# A minibinder against an archaeal DUF1890 domain

The binder covers a stretch of helices and loops on an archaeal DUF1890 domain-containing protein. The target's helices present small, aliphatic and aromatic side chains interspersed with acidic ones, and the neighbouring loops add mostly polar and charged groups. The 72-residue minibinder lays two helices across this surface.

Target sequence: MTGAKVLLMMGCPEIPIQTSIALYLSHKLTNLGFDVTVAGTEAATRLLKVSDSDGYYAKKLVNLDKTMEDIIEKRSDFDICFAFMHNDAGMTYAATMSALSQAKLYSIVFGRHADELAETIEFDGEKIVSKDVHNPLRLKNRLDKIVEGIAI

Starting binder sequence: MSARERFRAYLRRHIGLVIALYPRRQAAFARARARAREEGTPESIQRAANRRSDVFSTGQSIIDLKRLLKLA

Here is the predicted structure of the unmutated complex.
Amino acid sequence: MTGAKVLLMMGCPEIPIQTSIALYLSHKLTNLGFDVTVAGTEAATRLLKVSDSDGYYAKKLVNLDKTMEDIIEKRSDFDICFAFMHNDAGMTYAATMSALSQAKLYSIVFGRHADELAETIEFDGEKIVSKDVHNPLRLKNRLDKIVEGIAI
Amino acid sequence: MSARERFRAYLRRHIGLVIALYPRRQAAFARARARAREEGTPESIQRAANRRSDVFSTGQSIIDLKRLLKLA
């Protein structure tokens, strides 16, 4: 538990709820003693640098493709992964983690197409499916329960 | 076949599926845009905006998947 490595994977910030939930989840897990890394696309990391300019919520922010390369080449790994996915790219990054990482995978499937995307998932792991686009409250509350279970 | 080779095969198959999806998303956007121009309601305009976002997201997914395949 203490010091466990957590990866949060962020896709392009096309849907507003991703940024708010990612910052919230990163901060919550960090305060619980987890070693949190947020890996995002160039656009996602740029948005986080502006939105969280002091690095208060996301202490470690890295490039998603570099992180994937490190896992594929077995240079690093994680204990837990939360994969944000609103499109096929996000699902495929999650599939990479399922196939090549030892991390326990939580799939956060969100946006207008969340139900359809979730139906195509072929890998194991808990799925958190939300069609919410703007209001983070329902997704936040569901993630709070999941994080409570992880911390126990 | 190694887990990595299996994953690369999955990526190639998935890229093909998303490429096939792209022109259908473009057509859906064209229809929604035409309807918005005709009706002019806030609802029709929002639907067109959503279909445009779908096209951009599909295009971005193809780019990202091809990049991931190069890494794998």

All structures and binding outcomes here are computed, and none has been measured. Each step is compared with the parent, meaning the best design so far.

## The binder's C-terminus and second helix

Q: Step 1 is Ala72Val. The binder's Ala72, in the terminal loop, only grazes the target's Ile72. How does this substitution alter the interaction?

A: The predicted interaction is enhanced, and the variant becomes the parent. Val72 still only grazes Ile72, while binder Leu11 and Leu68 lose their packing on target Thr92 and Met68, respectively. These contacts do not explain the gain.

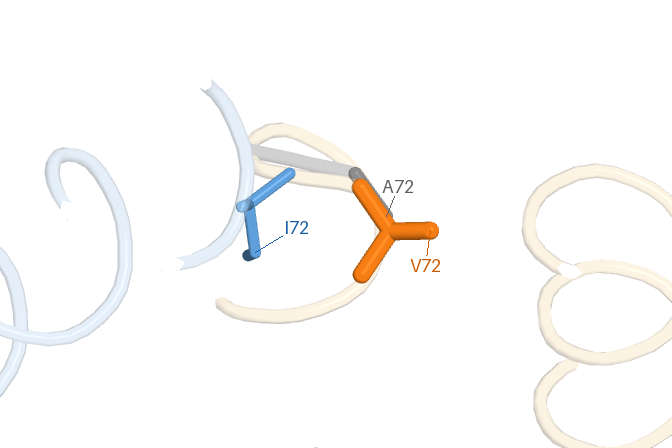
Ala72Val beside target Ile72, with the old side chain in gray, the new one in orange and the target in blue. In every panel, a dashed line is a polar contact in that particular model; the text goes by what most predictions agree on, which may be fewer bonds.

Q: Step 2 is Ser61Ala. The binder's Ser61, in helix 2, hydrogen-bonds to target Asn87. Does the substitution impair binding?

A: Yes, predicted binding is impaired, so Ser61 stays. Alanine rests against target Ala89 but has no hydroxyl to offer Asn87. The small nonpolar contact probably cannot repay the lost hydrogen bond.

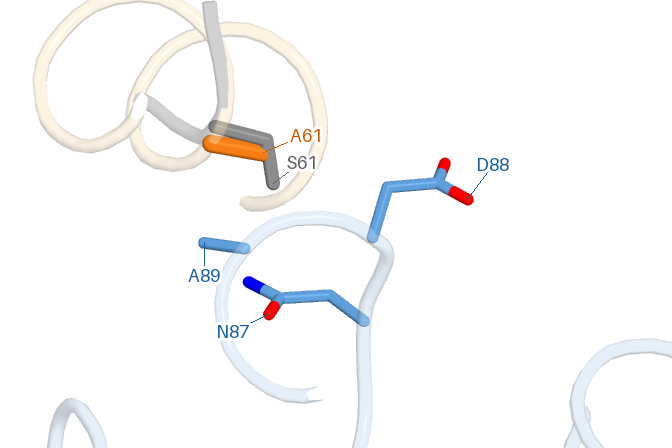
Ser61Ala with target Asn87, Asp88 and Ala89.

Q: Step 3 is Asp54Thr. The binder's Asp54, in helix 2, forms a salt bridge with target Arg112 and both hydrogen-bonds to and packs against His113. What is the net effect on binding?

A: A net loss is predicted, and Asp54 is kept. The variant cannot be placed reliably on the target, so its contacts are unknown. Threonine is uncharged, which suggests that the missing salt bridge is part of the cost.

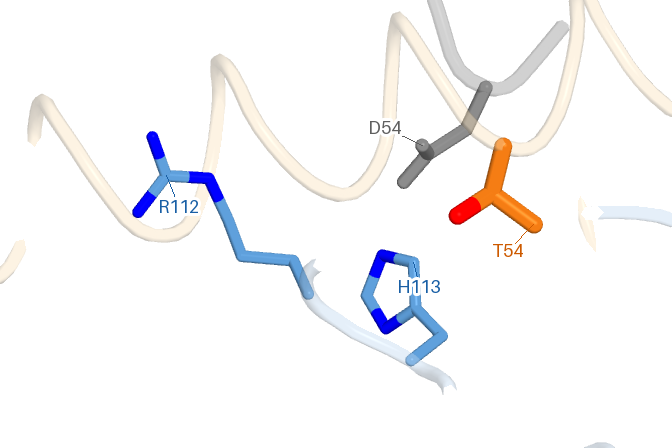
Asp54Thr with target Arg112 and His113.

Q: Step 4 is Ser53Asp. The binder's Ser53, in helix 2, just brushes target Arg112. How well does the binder bind afterwards?

A: Probably about as well as before, by the prediction, and the parent is unchanged. Asp53 also makes only glancing contact with Arg112. An opposite charge nearby seems to add little when it forms no salt bridge.

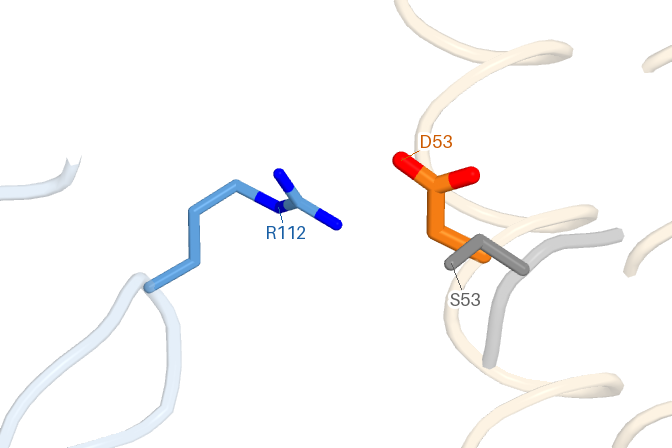
Ser53Asp with target Arg112.

Q: Step 5 is Leu68Val. The binder's Leu68, in helix 2, lies against target Thr92 and Tyr93. Does valine make the binder stick better?

A: No, modelled binding is worse, and Leu68 remains. No dependable structure of the complex emerges. Valine is shorter and less suited to a helix, so it may fall short of the surface that leucine reaches.

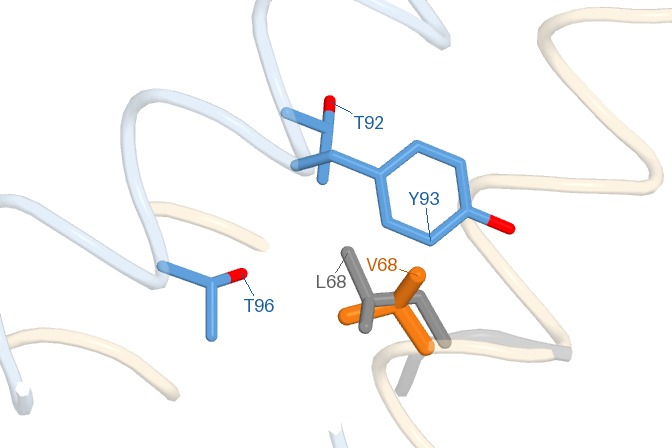
Leu68Val with target Thr92, Tyr93 and Thr96.

Q: Step 6 is Ser57Lys. The binder's Ser57, in helix 2, hydrogen-bonds to target Glu14. Does the variant bind better or worse than the parent?

A: Far worse in the prediction, so serine is retained. The variant's position on the target is uncertain. Lysine could in principle pair with Glu14, but its long side chain may not fit where a serine sits close to the target's loops.

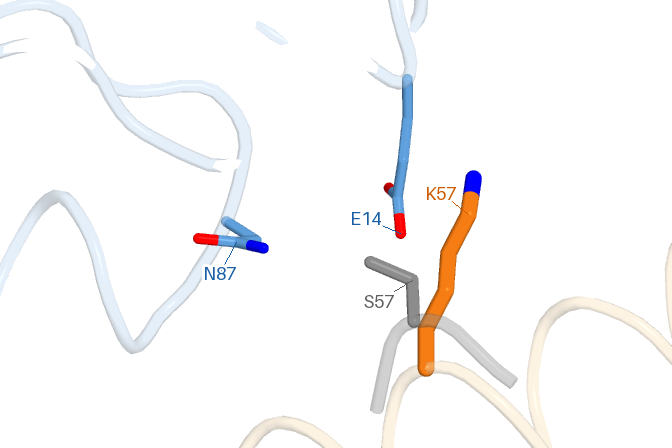
Ser57Lys with target Glu14 and Asn87.

## The edges of the interface

Q: Step 7 is Arg4Asn. The binder's Arg4, early in helix 1, leans on target Ile72 and forms a salt bridge with Glu73. How does the interaction change?

A: The computed interaction is greatly diminished, and Arg4 stays. There is no trustworthy bound model to inspect. Asparagine lacks both the charge and the long aliphatic stem of arginine, and either loss could matter.

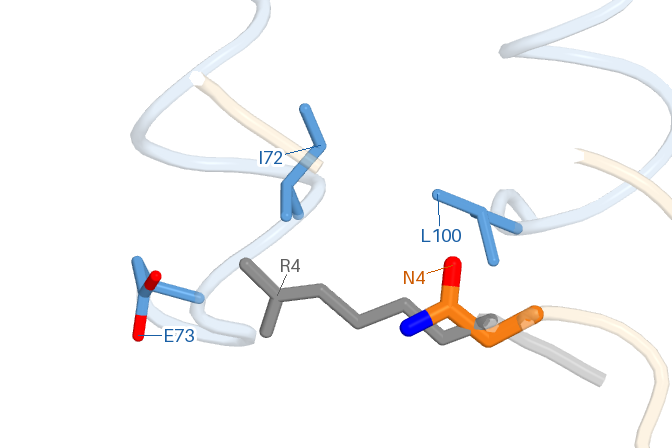
Arg4Asn with target Ile72, Glu73 and Leu100.

Q: Step 8 combines Asn50Tyr and Leu71Asn in the binder's helix 2. Asn50 packs against target Arg112, and Leu71 against target Asp65 and Glu69. Does the pair impair binding?

A: Yes, predicted binding is severely impaired, and neither substitution is kept. The complex cannot be modelled with confidence. Tyrosine might crowd Arg112, or asparagine might give up the packing that leucine supplies, but the two effects cannot be separated.

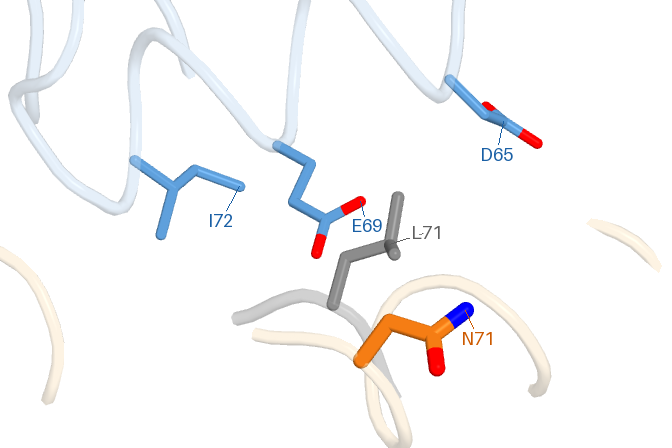
Leu71Asn, with the variant laid onto the parent's pose, near target Asp65, Glu69 and Ile72.

## The first helix against target Asp88 to Ala95

Q: Step 9 combines His14Tyr and Val18Asn in the binder's helix 1. His14 touches target Asp88 and hydrogen-bonds to Thr92, while Val18 also rests on Asp88. What is the net effect?

A: A net gain is predicted, and both substitutions join Val72 in the parent. Tyr14 spreads across target Asp88, Met91 and Thr92, and Asn18 hydrogen-bonds to Asp88. Binder Tyr10 also gains packing on target Thr92 and Ala95, and binder Leu11 regains Thr92. A broader ring and a polar partner for the carboxylate are both plausible benefits, though neither can be credited alone.

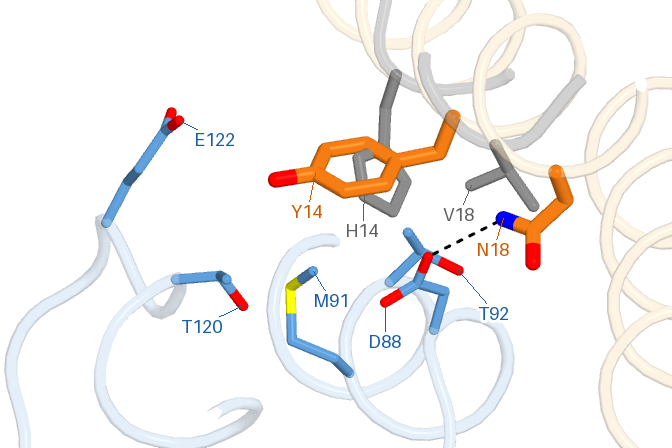
His14Tyr and Val18Asn with target Asp88, Met91, Thr92, Thr120 and Glu122.

Q: Step 10 is Tyr10Met. The binder's Tyr10, in helix 1, covers target Thr92 and Ala95. How well does this variant bind?

A: It is expected to bind less well, so Tyr10 is kept. Met10 reaches Ala95 but not Thr92. Binder Tyr14 loses Thr92 too, although binder Leu65 picks up target Asp88. The tyrosine may help seat this part of helix 1 in a way that flexible methionine does not.

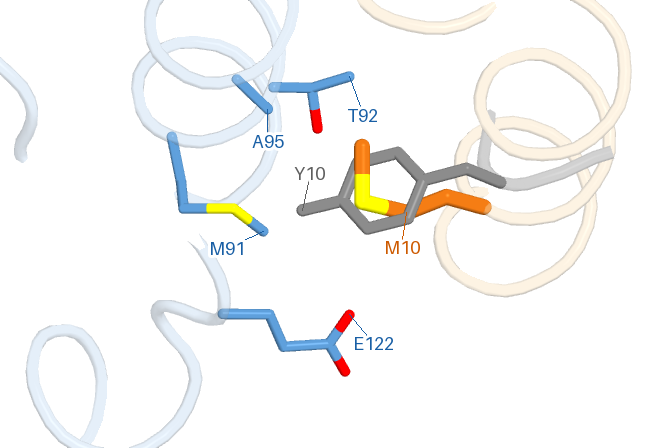
Tyr10Met with target Met91, Thr92, Ala95 and Glu122.

## The target's loops

Q: Step 11 is Ser57Asn. In the present parent, binder Ser57 still hydrogen-bonds to target Glu14. Does asparagine make the binder stick better?

A: No, it makes predicted binding much worse, and Ser57 stays. No reliable bound arrangement is found. Asparagine and lysine can both donate hydrogen bonds, so their shared outcome suggests that serine's small size or exact geometry is what counts.

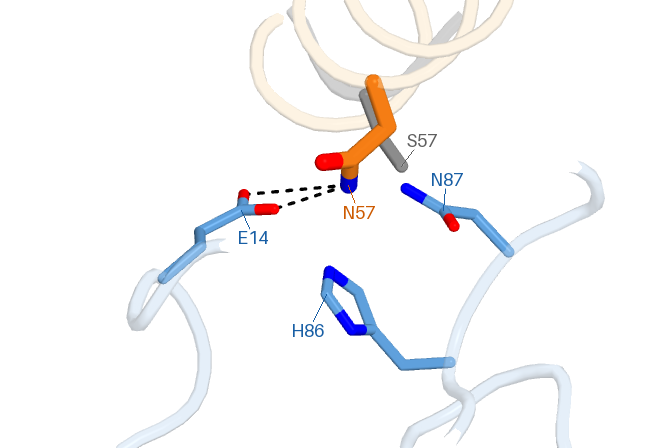
Ser57Asn with target Glu14, His86 and Asn87.

Q: Step 12 is Asp54His. Binder Asp54 holds its salt bridge to target Arg112 and its hydrogen bond to His113. Is binding better or worse with histidine?

A: Worse; computed binding drops steeply, and the parent stands. The model is too uncertain to show new contacts. Like threonine, histidine removes the negative charge facing Arg112, and its bulk may add a further penalty.

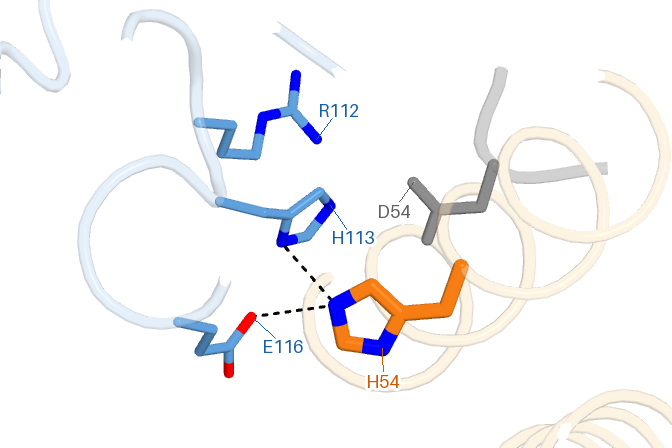
Asp54His with target Arg112, His113 and Glu116.

## The target's helical face

Q: Step 13 combines Tyr10Phe and Asn18Arg in the binder's helix 1. Tyr10 sits on target Thr92 and Ala95, and Asn18 hydrogen-bonds to target Asp88. How is the interaction altered?

A: The predicted interaction is sharply diminished, and neither substitution is carried forward. Phe10 has no lasting contact with the target. Arg18 forms a salt bridge with Asp88, binder Tyr14 and Ser61 gain hydrogen bonds to that same residue, and binder Arg4 gains packing on target Ile72. However, Tyr14 leaves target Met91 and Thr92, and binder Arg13 loses its salt bridge to target Glu122. The new polar contacts apparently do not offset these losses, for which either substitution could be responsible.

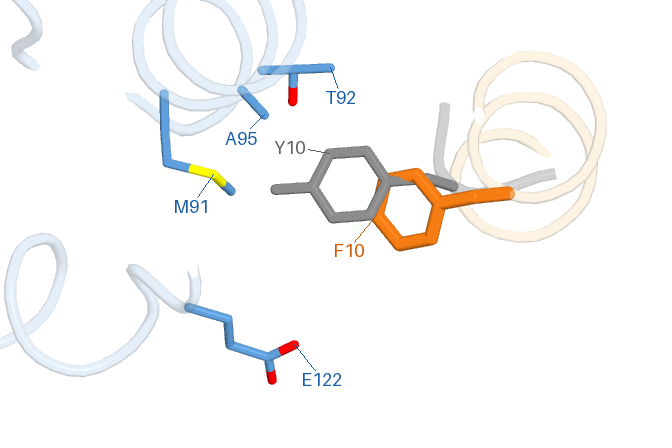
Tyr10Phe with target Met91, Thr92, Ala95 and Glu122.

Q: Step 14 is Arg67Ala. The binder's Arg67, in helix 2, lies against target Asp65 and forms a salt bridge with it. Does alanine impair binding?

A: Yes, modelled binding is badly impaired, so Arg67 remains. Ala67 makes no stable target contact, and a hydrogen bond from binder Ser53 to target Arg112 also disappears. The lost charge pair and packing at Asp65 are the likeliest cause.

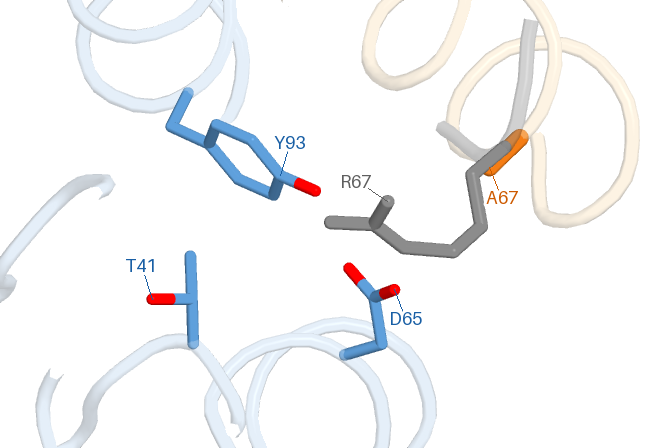
Arg67Ala with target Thr41, Asp65 and Tyr93.

Q: Step 15 is Tyr14Gln. The binder's Tyr14 packs against target Asp88, Met91 and Thr92. What is the net effect on binding?

A: A large net loss is predicted, and Tyr14 is retained. The variant has no well-defined placement on the target. Glutamine probably cannot replace the flat packing surface of a ring. This supports a role for Tyr14, although it does not reveal which substitution produced the gain in step 9.

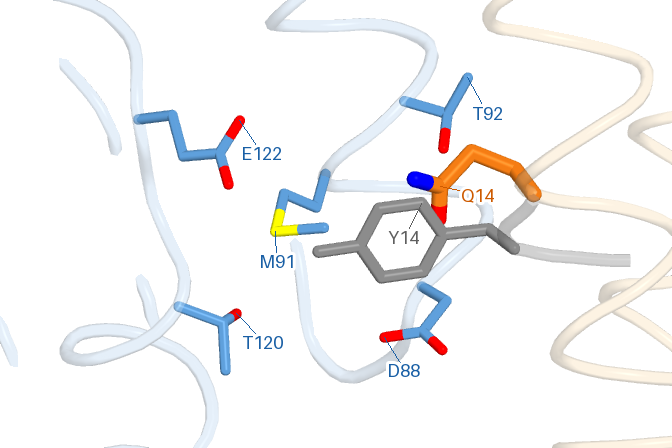
Tyr14Gln with target Asp88, Met91, Thr92, Thr120 and Glu122.

Q: Step 16 is Leu65Ile. The binder's Leu65, in helix 2, contacts target Ala89 and Thr92. How well does the binder bind afterwards?

A: Far better than before, according to the prediction, and the variant becomes the parent. Ile65 packs against target Asp88 and Ala89. Elsewhere, binder Arg4 loses its salt bridge to target Glu73, and binder Tyr10 loses target Thr92. Branching nearer the backbone may fit this surface more closely, but the contacts alone do not explain so large a gain.

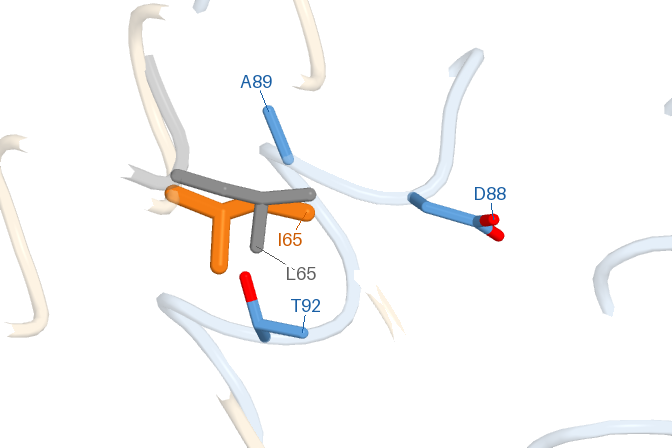
Leu65Ile with target Asp88, Ala89 and Thr92.

## The whole interface

The best design overall carries Ala72Val, His14Tyr, Val18Asn and Leu65Ile. It is predicted to bind far better than the starting design, and its interface is modelled with confidence.

Final binder sequence: MSARERFRAYLRRYIGLNIALYPRRQAAFARARARAREEGTPESIQRAANRRSDVFSTGQSIIDIKRLLKLV

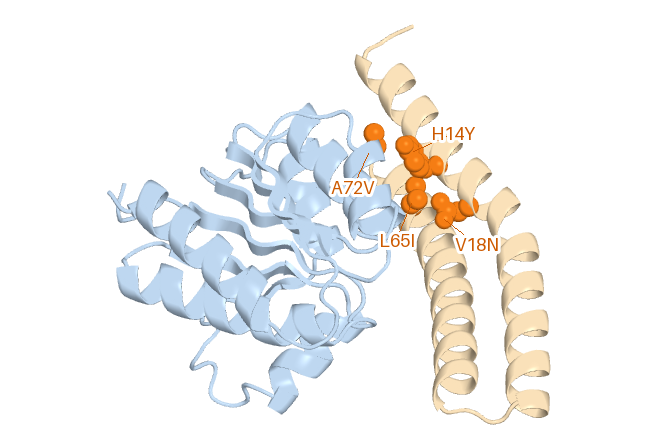
The final complex, with the target in pale blue, the binder in pale orange and the side chains that differ from the start as orange spheres.

On the binder's helix 2, the predictions favor closely matched polar groups opposite the target's loops: a carboxylate at position 54 for Arg112 and His113, and serines at 57 and 61 for Glu14 and Asn87. Farther along, they favor isoleucine at 65 against target Asp88 and Ala89, arginine at 67 for target Asp65, and leucine at 68 against target Thr92 and Tyr93. Valine is preferred to alanine at binder position 72, for no evident reason.

On helix 1, they favor tyrosines at 10 and 14 over the target helix that runs from Asp88 past Ala95. Asparagine at 18 hydrogen-bonds to Asp88, though it is never tested alone. Arginine is strongly preferred to asparagine at position 4, yet its salt bridge is absent from the final design and so may not be the reason.

The predictions argue against enlarging binder Ser57, removing the hydroxyl of Ser61, neutralizing Asp54 or Arg67, shortening Leu68, or exchanging either interface tyrosine for a flexible side chain. They also caution against accepting new polar contacts at the expense of existing packing on the target's helices.